Scientist: What surface does this nanobody cover on its target, histidyl-tRNA synthetase from Phaeodactylibacter?

The target sequence is: MKYRRLRNEELKELEKEFINFLAANQVTADDWKKIKEEDNDKADRLIEIFSDMVFDKVLEDVEYLEHKTPHDLKAFRFGEEQAEMNGLKIEGESSVDLTQQQSPQQMQEQLKLTGARLKLYTAEKKYAESRKMEIFHLMEGGALISRDGALFKSLESLKA

The starting nanobody is: EVQLVESGGGLVQAGGSLRLSCAASGSITSSTLLRWYRQAPGKQRELVASISGSGDTDYVDSVKGRFTISRDNAENTLYLQMNSLKPEDTAVYYCWDYDVSRFGNDYWGQGTQVTVSS

The two are predicted to dock like this:
Amino acid sequence: MKYRRLRNEELKELEKEFINFLAANQVTADDWKKIKEEDNDKADRLIEIFSDMVFDKVLEDVEYLEHKTPHDLKAFRFGEEQAEMNGLKIEGESSVDLTQQQSPQQMQEQLKLTGARLKLYTAEKKYAESRKMEIFHLMEGGALISRDGALFKSLESLKA
Amino acid sequence: EVQLVESGGGLVQAGGSLRLSCAASGSITSSTLLRWYRQAPGKQRELVASISGSGDTDYVDSVKGRFTISRDNAENTLYLQMNSLKPEDTAVYYCWDYDVSRFGNDYWGQGTQVTVSS
Repeated sequence: MKYRRLRNEELKELEKEFINFLAANQVTADDWKKIKEEDNDKADRLIEIFSDMVFDKVLEDVEYLEHKTPHDLKAFRFGEEQAEMNGLKIEGESSVDLTQQQSPQQMQEQLKLTGARLKLYTAEKKYAESRKMEIFHLMEGGALISRDGALFKSLESLKA
Repeated sequence: EVQLVESGGGLVQAGGSLRLSCAASGSITSSTLLRWYRQAPGKQRELVASISGSGDTDYVDSVKGRFTISRDNAENTLYLQMNSLKPEDTAVYYCWDYDVSRFGNDYWGQGTQVTVSS
């Protein structure tokens, strides 16, 4: 198993895809019912194979991720050989929440009240194991897919 | 740089229990992915259990129902409660950490020996 087993909630959302997977492996609905009842190890192996196929497909297509907290925004872009990260964080104590919509002037006024400030930061990394595995670890750490990379591109444009 | 230090290993009879701890020198937060791995002599290192930043857990089939992974972010500590231990669980156990905030660096502990006698 390369990634992880899909959770029951995830399998329910992918029920049609799983049925198609079973059919492609010559496992009928009756066969599957018997396997679940009589051979739990085989049932688990089938789910693990399906899970790896699903993750491989999803991870192949990911180009951007983002991770947002009230005081820290991170945006990631995944190239063939390395990943890049643009970040924006609040330094100091503040009630400003970077995940909320607000005017830049209103945000700056709020930050000034407590002496906090915004800091841009960047990083890059060559993949330790693989591109897919890096994306998988970040998503398991709470990063979300960003289809258009808007946050990454916005932070990129702010670099001097 | 993060240092991870495991403790709680030792010798135990089959059917017994152990609780492993892993203390991190850096902050453990909702962005931190934590895992336990193990390596028996002459075998490849294998994943045992994983806990996501949101608290979702995953286990390898051979330990399901017997082992429980947990985390205490305030104490920067990862745990593995191991119950109903079998001789097949004999290995060096490693903690592992990956964090979105540290982008790109995974860290390994030095390992703690668990020996289960028949």

Colleague: It covers a helix, the neighboring strands and part of a loop near the N-terminus. All the structures and binding outcomes we discuss are computed, not measured.

Scientist: Numbering sequentially along each chain, binder S31 in CDR1 grazes target H67 and G141. How would S31->N change the interaction?

Colleague: It is predicted to weaken it, so the starting nanobody remains the working design. No reliable binding arrangement emerges, though the larger amide may fit poorly here.

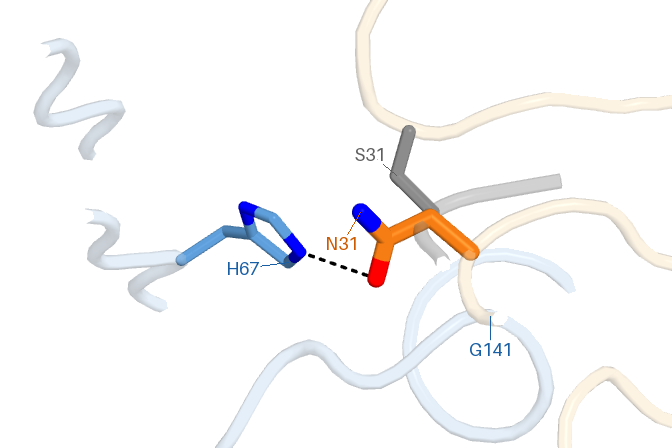
S31->N near target H67 and G141, with the old side chain gray, the new one orange and target residues blue. Here and below, any dashes link polar atoms that lie close in one sampled model; a bond that most other predictions lack is treated as absent in the text.

Scientist: Binder F103 in CDR3 lies against target F76, A83, E84, M85, A123, E124 and K125. If we swap in S31->L + F103->R, does the binder hold on any differently?

Colleague: Yes, it loses much of its predicted hold and cannot be placed with confidence. Burying charged arginine in a largely nonpolar patch could be costly, but the mutations' effects can't be separated.

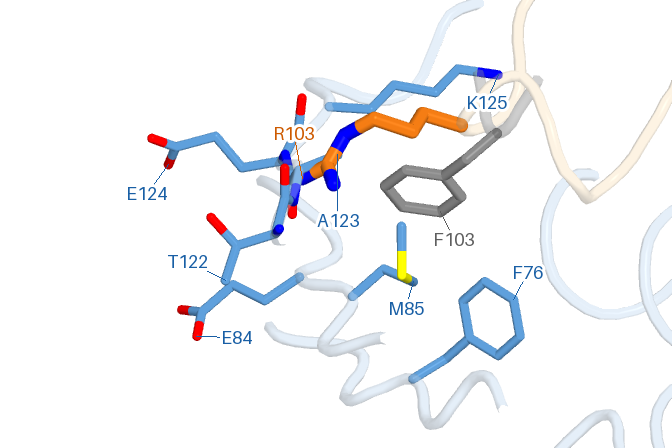
F103->R laid onto the earlier pose, near target F76, M85, A123 and K125.

Scientist: Binder Y98 in CDR3 hydrogen-bonds to target E134 and rests against E134, H137 and L138. Does Y98->L compromise binding?

Colleague: No, it's a predicted improvement, and it enters the working design. Leucine touches only target H137, and the binder shifts. Binder R35 trades its hydrogen bond to target H137 for a salt bridge with E140, and the backbone of binder G104 hydrogen-bonds to target E134 and H137. Binder L33 and D56 stop packing against target H137 and R7, respectively. The benefit may come from this repositioning more than from leucine's own contact.

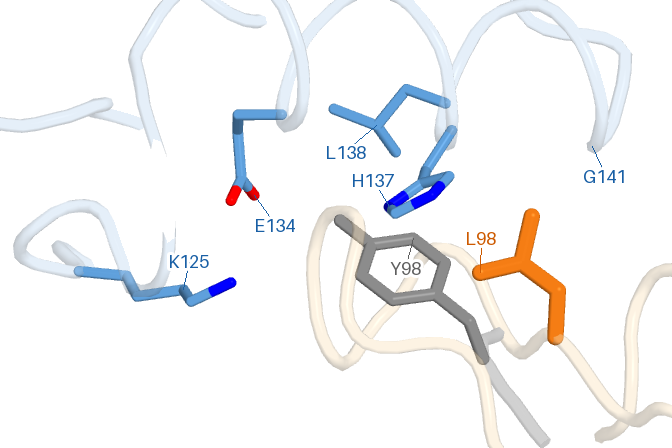
Y98->L beside target E134, H137 and L138.

Scientist: In what direction, if any, would R35->I move binding, given that CDR1 arginine's salt bridge to target E140?

Colleague: Sharply downward in the prediction, with no dependable pose. Isoleucine has neither arginine's charge nor its reach, so losing the bridge is a plausible cause.

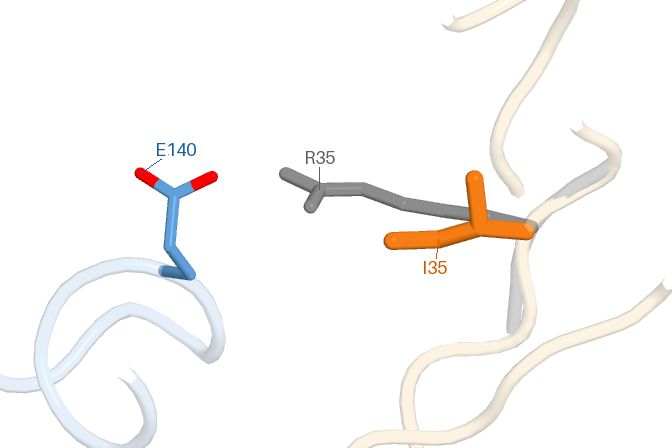
R35->I laid onto the earlier pose, beside target E140.

Scientist: Binder L33 in CDR1 now only brushes target E140 and G141, while L98 sits against target H137. How would L33->F + L98->Y change the interaction?

Colleague: It is expected to strengthen it, and this candidate becomes the working design. F33 lies against target F136, H137 and E140, and Y98 recovers its original contacts. The binder shifts again: its S52 meets target E140, its G53 forms a backbone-to-backbone hydrogen bond with that residue, and its D56 returns to target R7. The R35 salt bridge and the G104 bonds to the target helix disappear.

Since position 98 is back to tyrosine, L33->F alone accounts for the gain over the start. The broad ring probably covers the helix better than leucine does.

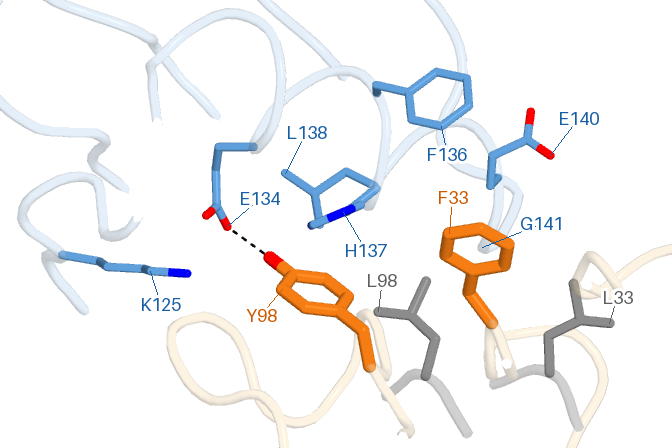
L33->F + L98->Y with target E134, F136, H137, L138 and E140.

Scientist: Binder S31 still skims target H67 and G141. If we swap in S31->D, is the hold any different?

Colleague: Yes, the modelled hold is far weaker. Aspartate forms a salt bridge with target K74 but sits near the negative D72. The pose moves, bringing binder V100 against target K74 and taking binder S52 off E140. Binder F33 leaves target F136 and H137 for G141. Repulsion and disrupted packing probably outweigh the new bridge.

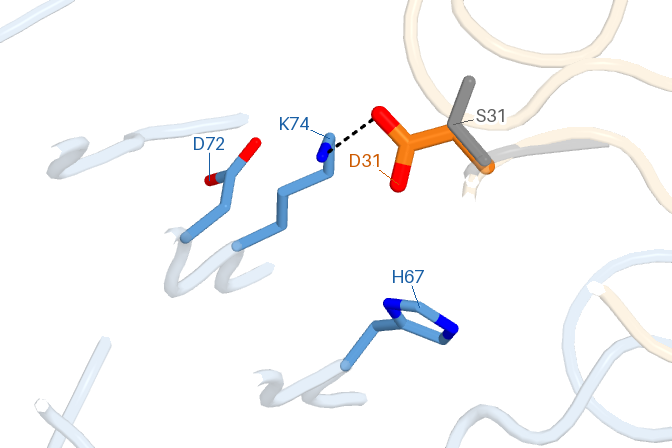
S31->D near target H67, D72 and K74, with the old binder laid onto the new pose.

Scientist: Does S31->Y, replacing that same lightly touching serine, compromise binding?

Colleague: Yes, predicted binding suffers badly, and there is no trustworthy pose to explain why. Every candidate with a larger residue here fares worse, which suggests limited room.

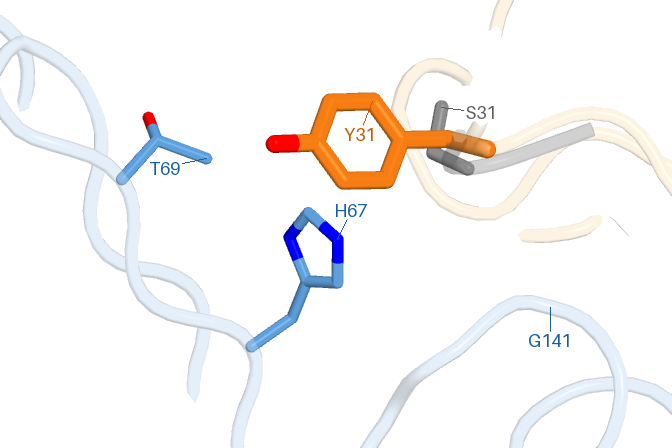
S31->Y near target H67, T69 and G141.

Scientist: Binder F103 occupies its patch around target F76 and M85, now also touching L138. Which way, if any, would F103->W move binding?

Colleague: Upward, by the prediction, so it joins the working design. Tryptophan keeps those contacts except target E84 and adds a hydrogen bond to E134. The backbone of binder S101 also gains one to target K74. The indole seems to suit this site by offering a broad nonpolar face along with an NH for the nearby carboxylate.

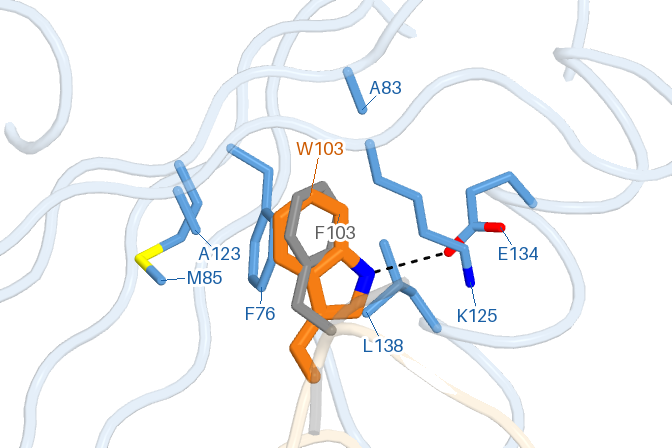
F103->W among target F76, M85, K125, E134 and L138.

Scientist: Binder W96 in CDR3 leans on target H137. How would W96->V change the interaction?

Colleague: It would greatly weaken the computed interaction. Valine makes no stable target contact, and binder S52 and G53 lose their contacts with target E140. Binder D106 gains a salt bridge to target K125, and binder D58 escapes the like charge of E140, but these don't compensate. The large ring may help seat the binder along the helix.

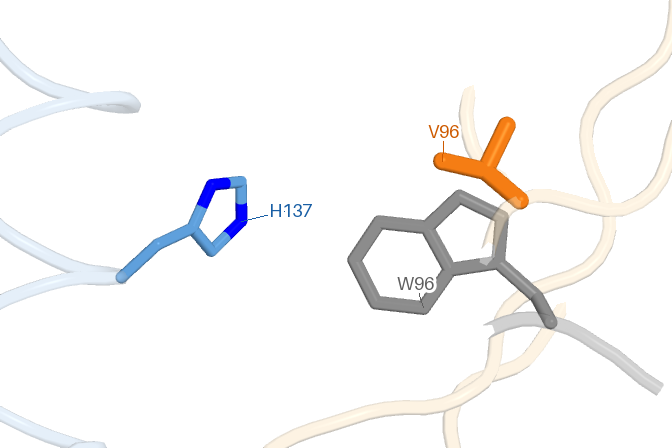
W96->V beside target H137.

Scientist: Binder Y98 has its hydrogen bond to target E134 and its packing against E134, H137 and L138. If we swap in Y98->L now, does the binder hold on differently?

Colleague: Yes, it is predicted to lose hold, so tyrosine stays. Leucine touches target H137 and L138 but gives up E134, and the earlier repositioning doesn't recur. Perhaps F33 and W103 favor the present pose, leaving nothing to repay the lost bond. A mutation's effect can reverse when its neighbors change.

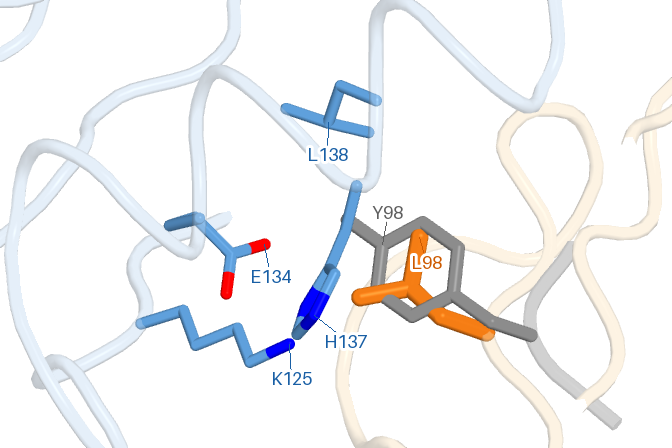
Y98->L with target K125, E134, H137 and L138.

Scientist: Binder S101 in CDR3 hydrogen-bonds through its backbone to target K74. Does S101->G compromise binding?

Colleague: No, its predicted binding roughly matches the working design, which keeps serine. Glycine makes the same backbone bond, so the side chain appears to contribute little.

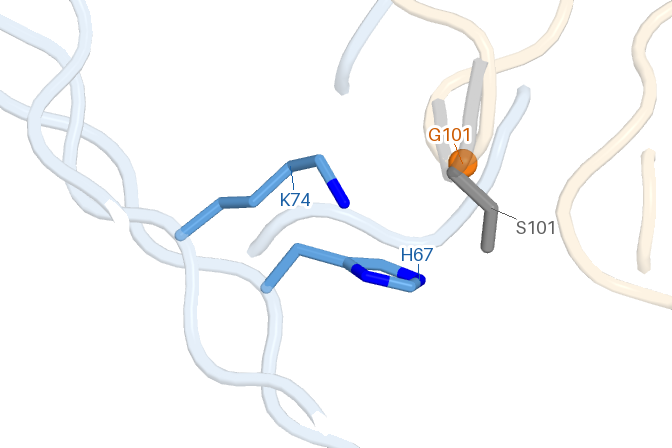
S101->G near target H67 and K74.

Scientist: In what direction, if any, would S101->F move binding, starting from that same backbone contact?

Colleague: In neither; the prediction stays about level, and serine remains. Phenylalanine lies against target H67, T69 and D72, but the K74 bond goes, as does the salt bridge between binder D56 and target R7. The gains and losses may cancel.

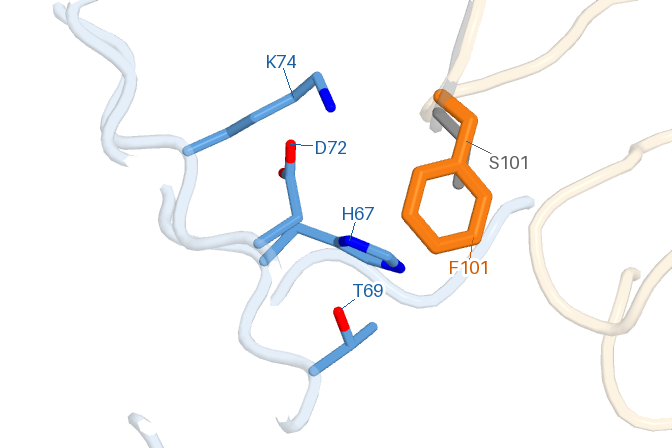
S101->F near target H67, T69, D72 and K74.

Scientist: How would Y98->H change the interaction, where the binder's tyrosine meets target E134, H137 and L138?

Colleague: It likely wouldn't change predicted binding, and the working design keeps tyrosine. Histidine preserves the packing and the E134 hydrogen bond, adding one to target K125. Binder D106 forms a salt bridge with K125 but also approaches the negative E134. Either hydrogen-bonding ring seems adequate in this pose.

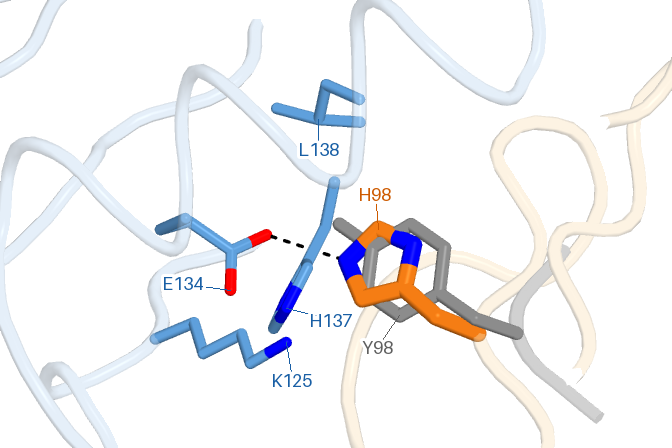
Y98->H among target K125, E134, H137 and L138.

Scientist: Binder F33 covers target F136, H137 and E140. If we swap in F33->K, does the hold change?

Colleague: Yes, the expected hold drops steeply, and no convincing pose emerges. Although target E140 offers an opposite charge, flexible lysine probably can't replace the ring's packing.

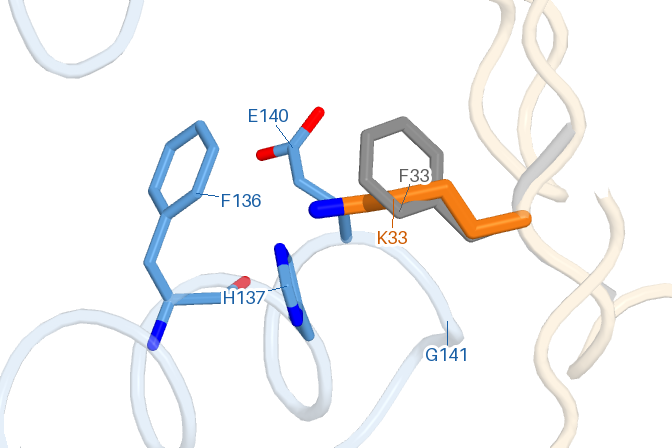
F33->K laid onto the earlier pose, near target F136, H137, E140 and G141.

Scientist: Binder V100 in CDR3 nestles against target H67, F76, L138 and G141, while W103 fills the adjacent patch and bonds to target E134. Does V100->N + W103->L compromise binding?

Colleague: Yes, severely in the prediction, leaving the binder's placement uncertain. Asparagine brings a polar group to a mostly nonpolar spot, and leucine lacks tryptophan's breadth and side-chain NH. Either mutation or both could be responsible.

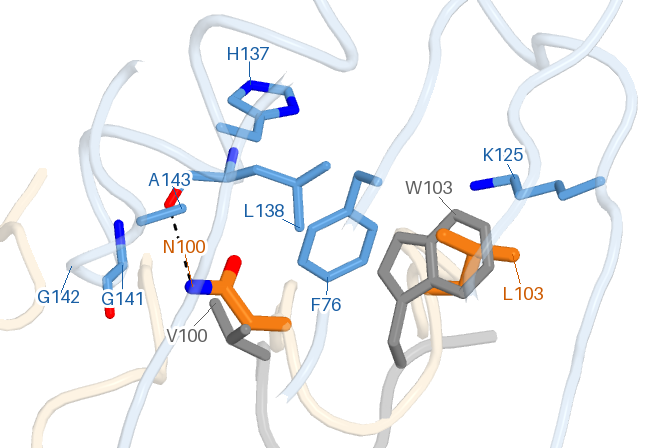
V100->N + W103->L near target F76, K125, L138 and G141.

Scientist: Which design comes out best overall?

Colleague: The one carrying L33->F + F103->W. It is predicted to bind far better than the start, with a confidently modelled interface.

Its sequence is: EVQLVESGGGLVQAGGSLRLSCAASGSITSSTFLRWYRQAPGKQRELVASISGSGDTDYVDSVKGRFTISRDNAENTLYLQMNSLKPEDTAVYYCWDYDVSRWGNDYWGQGTQVTVSS

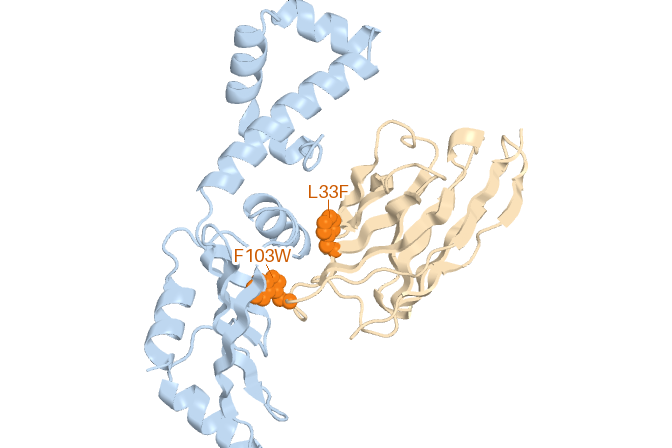
The final complex, with the target pale blue, the binder pale orange and the side chains from L33->F + F103->W as orange spheres.

Scientist: So what does this target want from a binder?

Colleague: The predictions favor aromatic rings around target H137: phenylalanine at binder position 33, tryptophan at 96 and, in this pose, tyrosine or histidine at 98 to bond with target E134. Over target F76 and L138, they favor tryptophan at 103, alongside nonpolar V100, whose separate importance is untested.

Polar contacts surround that core, pairing binder R35 with target H137, the G53 backbone with target E140, and D56 and D58 with target R7. Binder position 101 tolerates very different sizes, while 31 does best as small serine. The predictions argue against enlarging 31, shrinking 96, making 35 nonpolar or trading aromatic packing for a charge, even when an opposite charge lies nearby.